Side-chain swaps in a minibinder against a Clostridium DUF2513 domain-containing protein

Target sequence: MKLDYDLIRDLLLVVEDISDGSINYPVENIQNDYLSNYELKTIKYHVKQLAQGGIVEVPSSSIYSIIDLTWYGHQYLANIRDNNIWSKTKEYIKPFGTVTLDIISEVAKLFILKKLHLNP

Starting binder sequence: NEKAEIYELMFVAFARAFLKALERVRREARREGRSRGSPRTRREERAVIRQYARYFRKPMRLYLEAQNQ

Predicted starting complex, target first:
Amino acid sequence: MKLDYDLIRDLLLVVEDISDGSINYPVENIQNDYLSNYELKTIKYHVKQLAQGGIVEVPSSSIYSIIDLTWYGHQYLANIRDNNIWSKTKEYIKPFGTVTLDIISEVAKLFILKKLHLNP
Amino acid sequence: NEKAEIYELMFVAFARAFLKALERVRREARREGRSRGSPRTRREERAVIRQYARYFRKPMRLYLEAQNQ
Repeated sequence: MKLDYDLIRDLLLVVEDISDGSINYPVENIQNDYLSNYELKTIKYHVKQLAQGGIVEVPSSSIYSIIDLTWYGHQYLANIRDNNIWSKTKEYIKPFGTVTLDIISEVAKLFILKKLHLNP
Repeated sequence: NEKAEIYELMFVAFARAFLKALERVRREARREGRSRGSPRTRREERAVIRQYARYFRKPMRLYLEAQNQ
């Protein structure tokens, strides 16, 4: 299944907002309560990818629940949170088709660094 | 040219992503008690290399296209 980059960002924002690491959030409930504009199977696929990438923590017994963002997950979201950074990131990765989760983050970091250095 | 500069920096961004993916394979091998030279670890590293190879060729072309504008 092709990655939906906006779903990744939306999902991480929801997890940041609702989780403190103390309970498991069924992906079905996250879909119903926050992400009903996406199909459940699409969200489940993205949760699997994010868990494999070390971005979200899932229970050892199931990848269909989310515990929290990992430390790397918080940094990942920080890189893509800003709308201007996110728009630039998507613009420049588009010619490459589907890219890895790590590429998205590294390109976003590039635009953060340029923003910090662009005002002489 | 700003676009050309961005594509050049994206080459670096892709290289950093590639190294992170390789380290992830190596870290998992260590967690499982596998040597770095084991057939499984080498197979997984080659898969990462193949996946990332396609990303390195295109930034160079886009950089050159941007410089000619």

The site on this DUF2513 protein is mostly helical. Target residues Tyr92, Phe96, Ile103, Val107, Leu110 and Phe111 offer a hydrophobic surface, accompanied by acidic Asp102 and Glu106, basic Lys109 and Lys114, and a loop from Gly97 to Thr100. The binder meets the site with two helices. It has 69 residues, so any higher residue number belongs to the target.

All structures and binding outcomes here are computed predictions, not measurements. Each variant is made from the reference, the best design so far, and compared with it.

The A17R variant is predicted to be a far weaker binder than the reference. Ala17, on the binder's first helix, rests against target Asp102 and Ile103, and with arginine there is no reliable bound model. Arginine could in principle pair with the aspartate, but there is probably too little room for it.

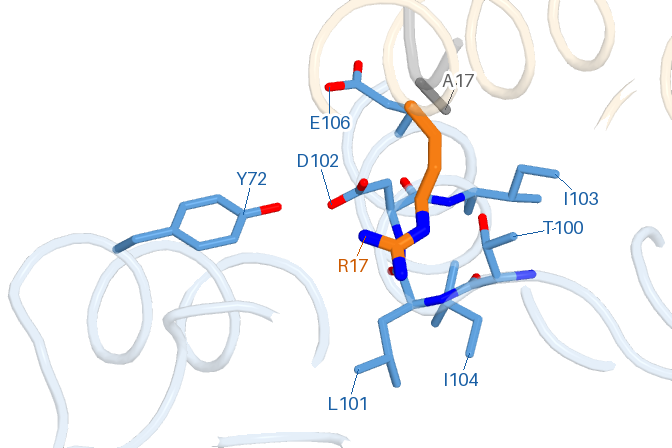
A17R overlaid on the reference pose near target Asp102, Ile103 and Glu106, with the old side chain gray, the new one orange and target residues blue. These views use one predicted model apiece and draw its polar contacts as dashes; the text goes by what most predictions agree on, which may be fewer bonds.

The A21R+R24A variant is dropped, as it is predicted to bind the target worse. Binder Arg24 gives up its salt bridge to target Asp102, while position 21, which only grazed that aspartate, now forms one. The two bridges may not be equivalent, although neither swap is tested alone.

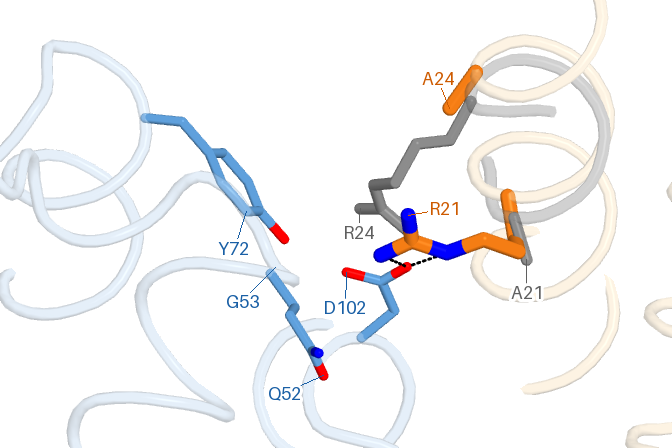
A21R and R24A near target Gln52, Gly53, Tyr72 and Asp102.

In predicted binding, the Y7I+R54E variant is impaired. Binder Tyr7 lies against target Tyr92, a contact the shorter isoleucine does not keep. Position 54, on the second helix, has no lasting target contact in either form. Lost aromatic packing is a plausible cause, but the charge reversal may also contribute.

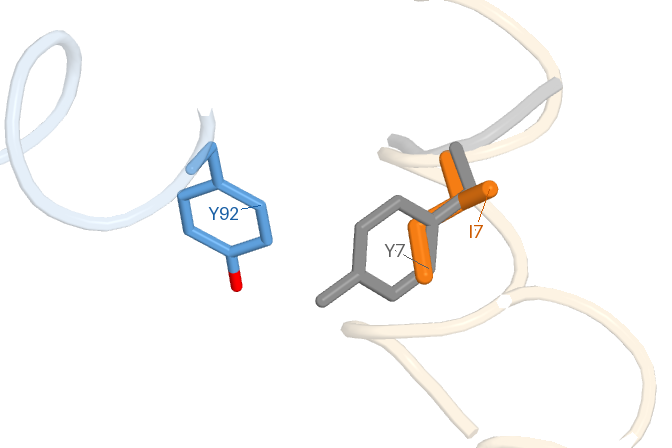
Y7I beside target Tyr92.

The A13K variant is expected to be a much weaker binder than the reference. Ala13 of the first helix sits against target Glu106 and Val107, and the lysine version cannot be placed with confidence. As at position 17, a close fit seems to matter more than an opposite charge nearby.

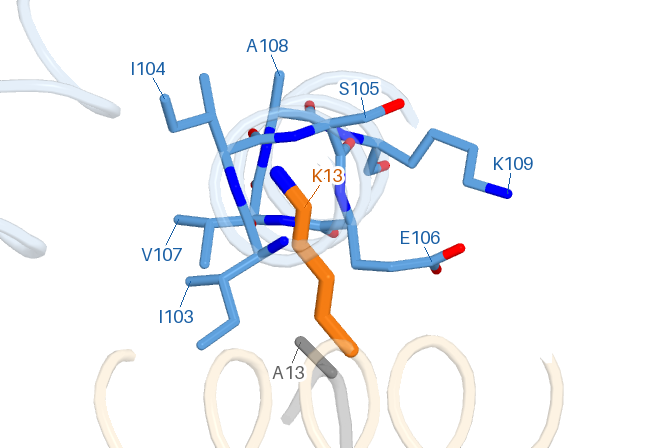
A13K overlaid on the reference pose near target Ile103, Glu106 and Val107.

The M10G+R54M variant is discarded, with far worse computed binding. Met10 reaches from the first helix to target Tyr92, Phe96 and Val107, whereas glycine only brushes Tyr92 and Leu110. Position 54 stays unengaged, and binder Tyr55 trades its hydrogen bond to the Thr98 backbone for contact with Thr100. Glycine probably leaves a hydrophobic gap and loosens the helix, though its effect is not isolated.

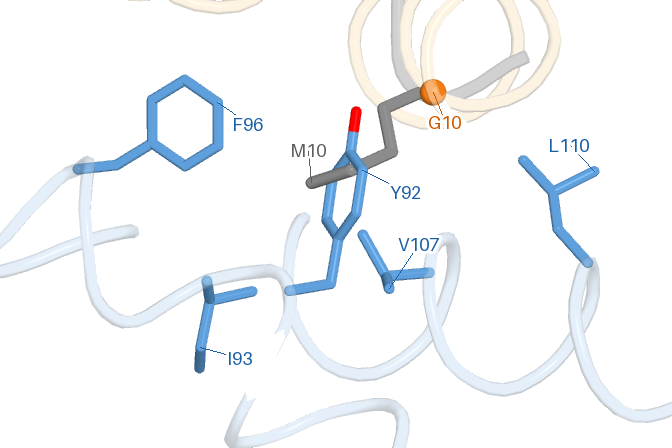
M10G among target Tyr92, Phe96, Val107 and Leu110.

Binding-wise, the I6V+Y7H variant is predicted to be impaired. Binder Ile6 touches target Tyr92, Phe111 and Lys114, but valine keeps only Tyr92, and His7 loses the tyrosine's contact with that same ring. Both swaps thin the packing near the start of the first helix, so either could be responsible.

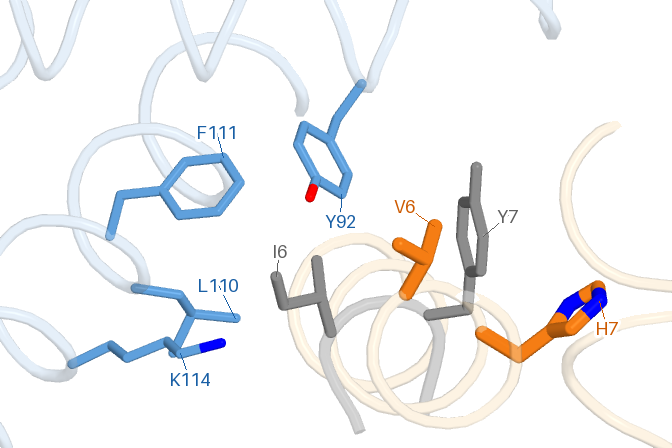
I6V and Y7H near target Tyr92, Phe111 and Lys114.

The R24L+K58L variant is modelled as a weaker binder than the reference. Leu24 cannot make the salt bridge to target Asp102. On the second helix, Leu58 still lies against target Phe96 but lacks the lysine's hydrogen bond to the Pro95 backbone. Two polar links go together, and this variant cannot separate their costs.

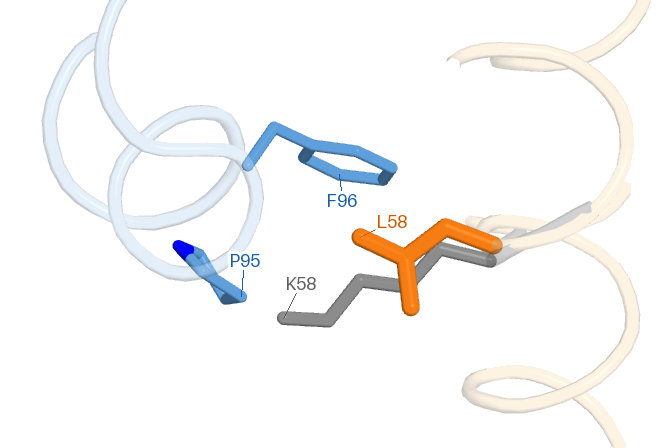
K58L beside target Pro95 and Phe96.

The K3P variant brings no clear gain or loss in predicted binding and is not kept. Binder position 3 only skims target Tyr92 with either side chain. Proline usually disrupts a helix but is often tolerated in the first turn, which may be the case here.

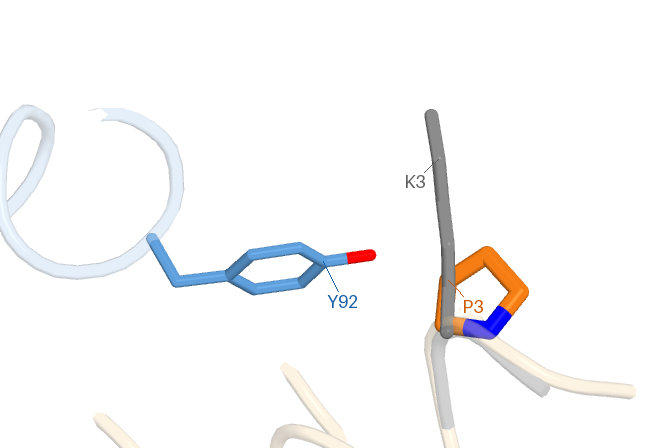
K3P near target Tyr92.

In computed binding, the M10W variant is severely impaired. Tryptophan keeps the methionine's partners, adds target Val99 and Ile103, and gains a backbone hydrogen bond with Tyr92. Around it, however, binder Ile6 loses Phe111, Tyr7 loses Tyr92 and Phe14 loses Ile103. The bulky ring appears to make its own contacts at the expense of its neighbours' fit.

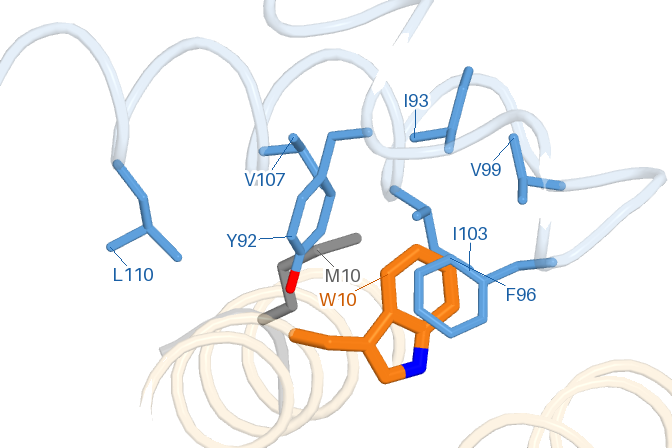
M10W among target Tyr92, Phe96, Val99, Ile103 and Val107.

The M10E variant is predicted to be a far weaker binder than the reference. No dependable complex emerges. Glutamate would put a charge where methionine meets target Tyr92, Phe96 and Val107, and shedding water there without a counter-charge is probably too costly.

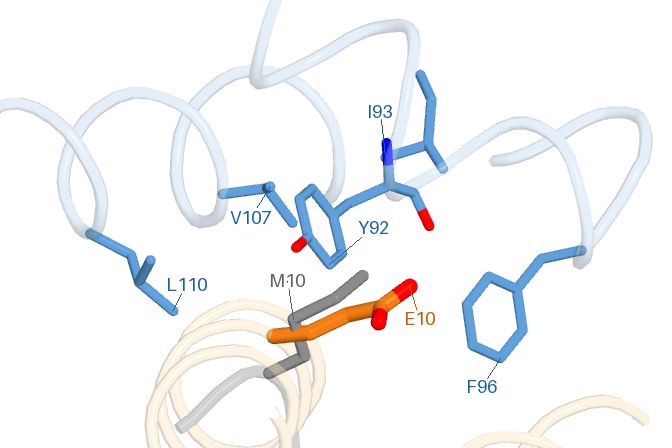
M10E overlaid on the reference pose near target Tyr92, Phe96 and Val107.

The K58Q variant shows neither gain nor loss to speak of in modelled binding, so lysine stays. Glutamine keeps the contact with target Phe96 and loses the hydrogen bond to the Pro95 backbone. That bond thus seems dispensable, which points toward Arg24 as the costlier loss in R24L+K58L, although leucine need not behave like glutamine.

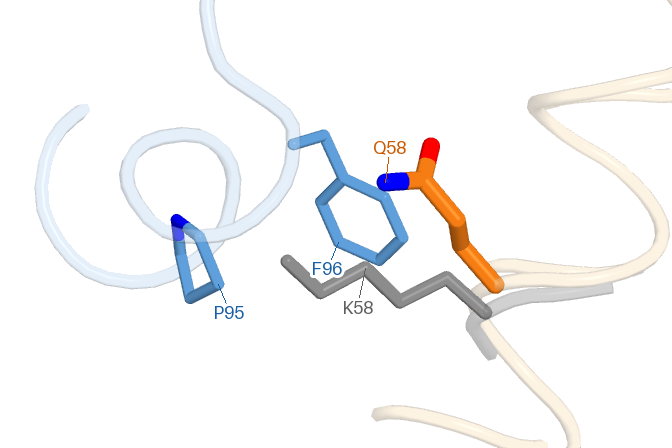
K58Q beside target Pro95 and Phe96.

Predicted binding is impaired in the M10L+R16N variant. Leu10 holds target Phe96 and Val107 but misses Tyr92. Asn16 still touches target Glu106 and removes a positive charge near Lys109, but it forfeits the arginine's salt bridge to the glutamate. Either loss might outweigh the relief from repulsion.

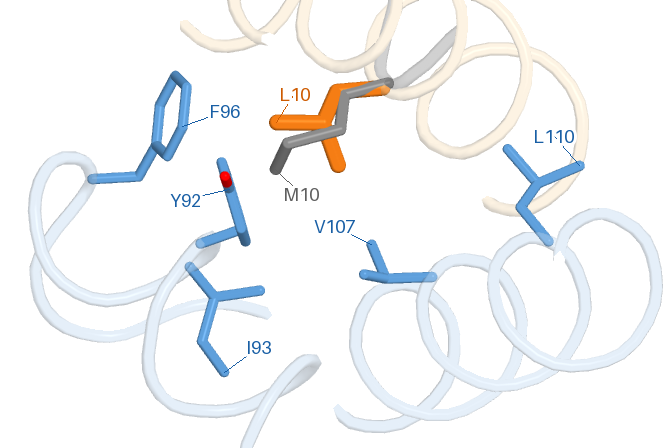
M10L among target Tyr92, Phe96 and Val107.

The F14I+K20I variant is predicted to be a stronger binder than the reference, and both first-helix swaps are carried forward. Ile14 keeps the phenylalanine's contacts with target Phe96 and Ile103. Lys20 touched target Asp102 and formed a salt bridge with Glu106, but lay near the like-charged Lys109. Ile20 simply rests against Glu106, which binder Ala17 now touches too. Replacing repulsion with packing may repay the lost bridge, though the gain cannot be assigned to either swap.

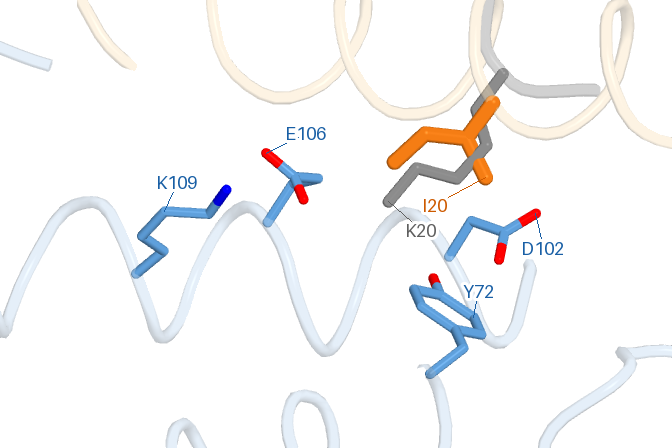
K20I near target Tyr72, Asp102, Glu106 and Lys109.

The Y55I variant is a keeper, predicted to bind the target better, and becomes the reference. Tyr55 on the second helix hydrogen-bonded to the backbone of target Thr98 and touched Val99 and Ile103, of which isoleucine retains only Ile103. The first helix also adjusts. Binder Tyr7 gains Phe96, Leu9 gains Tyr92, and Ile6 exchanges its packing for a backbone hydrogen bond with Tyr92. The local losses do not explain the gain, but the smaller side chain may let the whole binder settle differently.

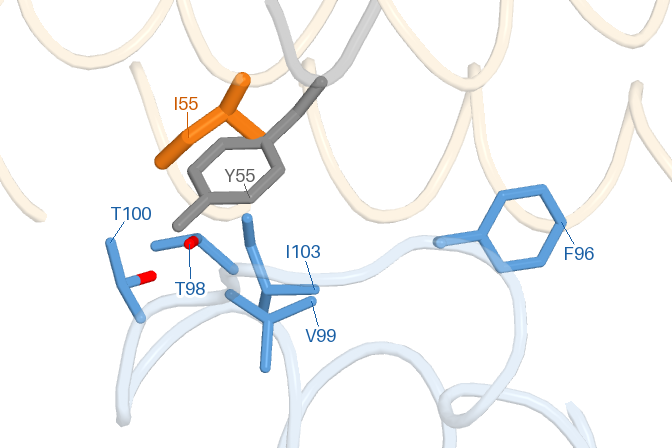
Y55I near target Phe96, Thr98, Val99 and Ile103.

Binding-wise, the A17F variant is computed to be greatly impaired. Binder Ala17 still sits against target Asp102 and Ile103 in the reference, and phenylalanine leaves no trustworthy bound arrangement. Since an aromatic ring fares as poorly as arginine, size is the likely problem.

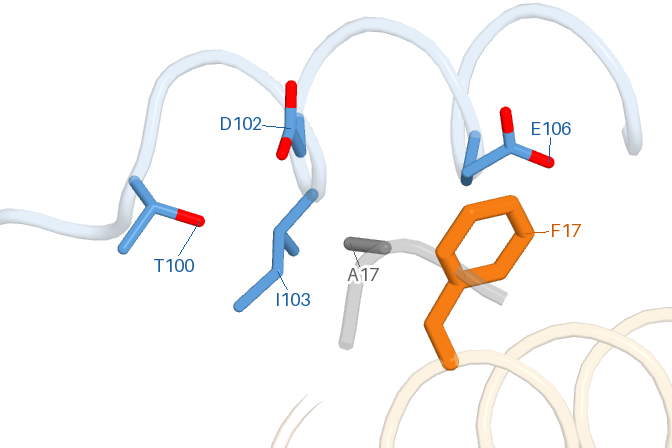
A17F near target Thr100, Asp102, Ile103 and Glu106.

The L9E+V12M variant is expected to be a weaker binder than the reference. Binder Leu9 lies among target Tyr92, Val107, Leu110 and Phe111, and glutamate exchanges that packing for a salt bridge to Lys114. Met12 loses the valine's contact with Leu110. The new ion pair apparently cannot make up for the combined hydrophobic losses.

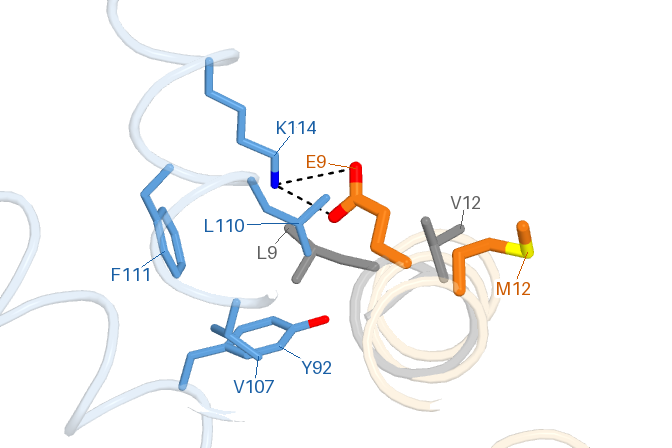
L9E and V12M near target Tyr92, Val107, Leu110, Phe111 and Lys114.

The A17L+R24T variant is dropped, with far worse predicted binding. In the reference, binder Ala17 meets target Asp102 and Ile103, while Arg24 pairs with Asp102 and hydrogen-bonds to the backbone of target Gly53. The variant has no reliable placement. Crowding by leucine would agree with the other swaps at position 17, and losing the arginine may add to the harm.

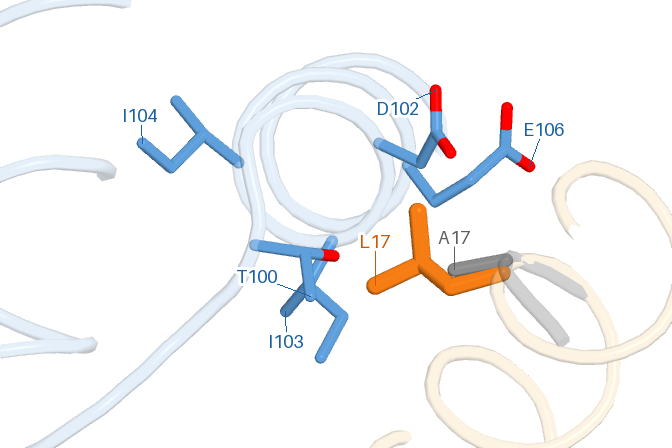
A17L overlaid on the reference pose near target Asp102, Ile103 and Glu106.

In modelled binding, the R57A variant is impaired. Neither side chain at this second-helix position holds a contact with the target. Farther away, binder Leu9 loses target Tyr92 and Val107, Met10 gains Val107, and Ile6 returns from hydrogen bonding with Tyr92 to packing against it. The effect seems indirect, and the contacts give no clear cause.

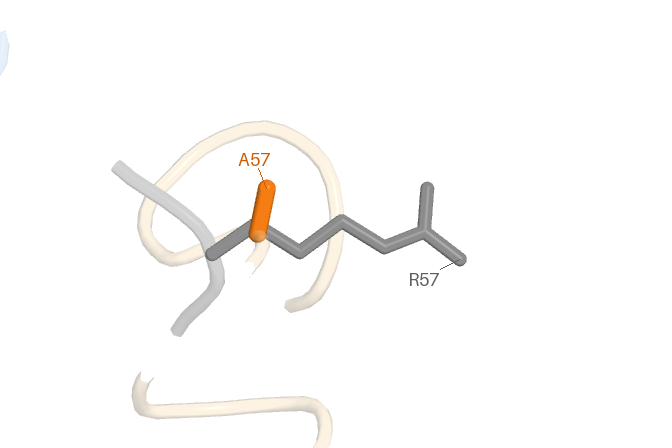
R57A, with no target residue close enough to be drawn.

The best design overall carries F14I+K20I+Y55I and is predicted to bind far better than the start, with a confidently modelled interface.

Final binder sequence: NEKAEIYELMFVAIARAFLIALERVRREARREGRSRGSPRTRREERAVIRQYARIFRKPMRLYLEAQNQ

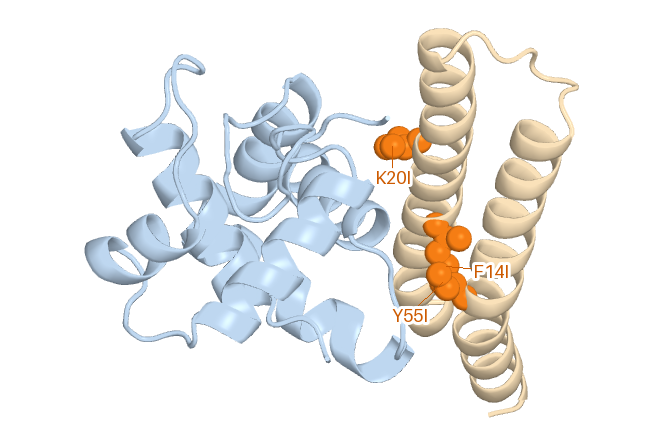
The final complex, with the target pale blue, the binder pale orange and the F14I, K20I and Y55I side chains as orange spheres.

For this target, the predictions favor a first helix that lays medium-sized hydrophobic side chains, Leu9 and Met10, across target Tyr92, Phe96, Ile103, Val107, Leu110 and Phe111. They favor alanine at binder positions 13 and 17, where the helices approach closely. Arg16 and Arg24 supply salt bridges to target Glu106 and Asp102 and appear worth keeping, as does aromatic Tyr7, though these three and Leu9 are changed only in paired swaps. Isoleucine is favored at 55, and at 14 and 20 taken together. On the second helix, the untested Tyr52 hydrogen-bonds to target Thr100, while Lys58, Pro59 and Leu62 cover Phe96, with glutamine serving about as well at 58.

The predictions argue against large side chains at binder positions 13 and 17, against tryptophan, glutamate and probably glycine at 10, and against trimming Arg57 to alanine. They also suggest caution in giving up hydrophobic packing for a new salt bridge.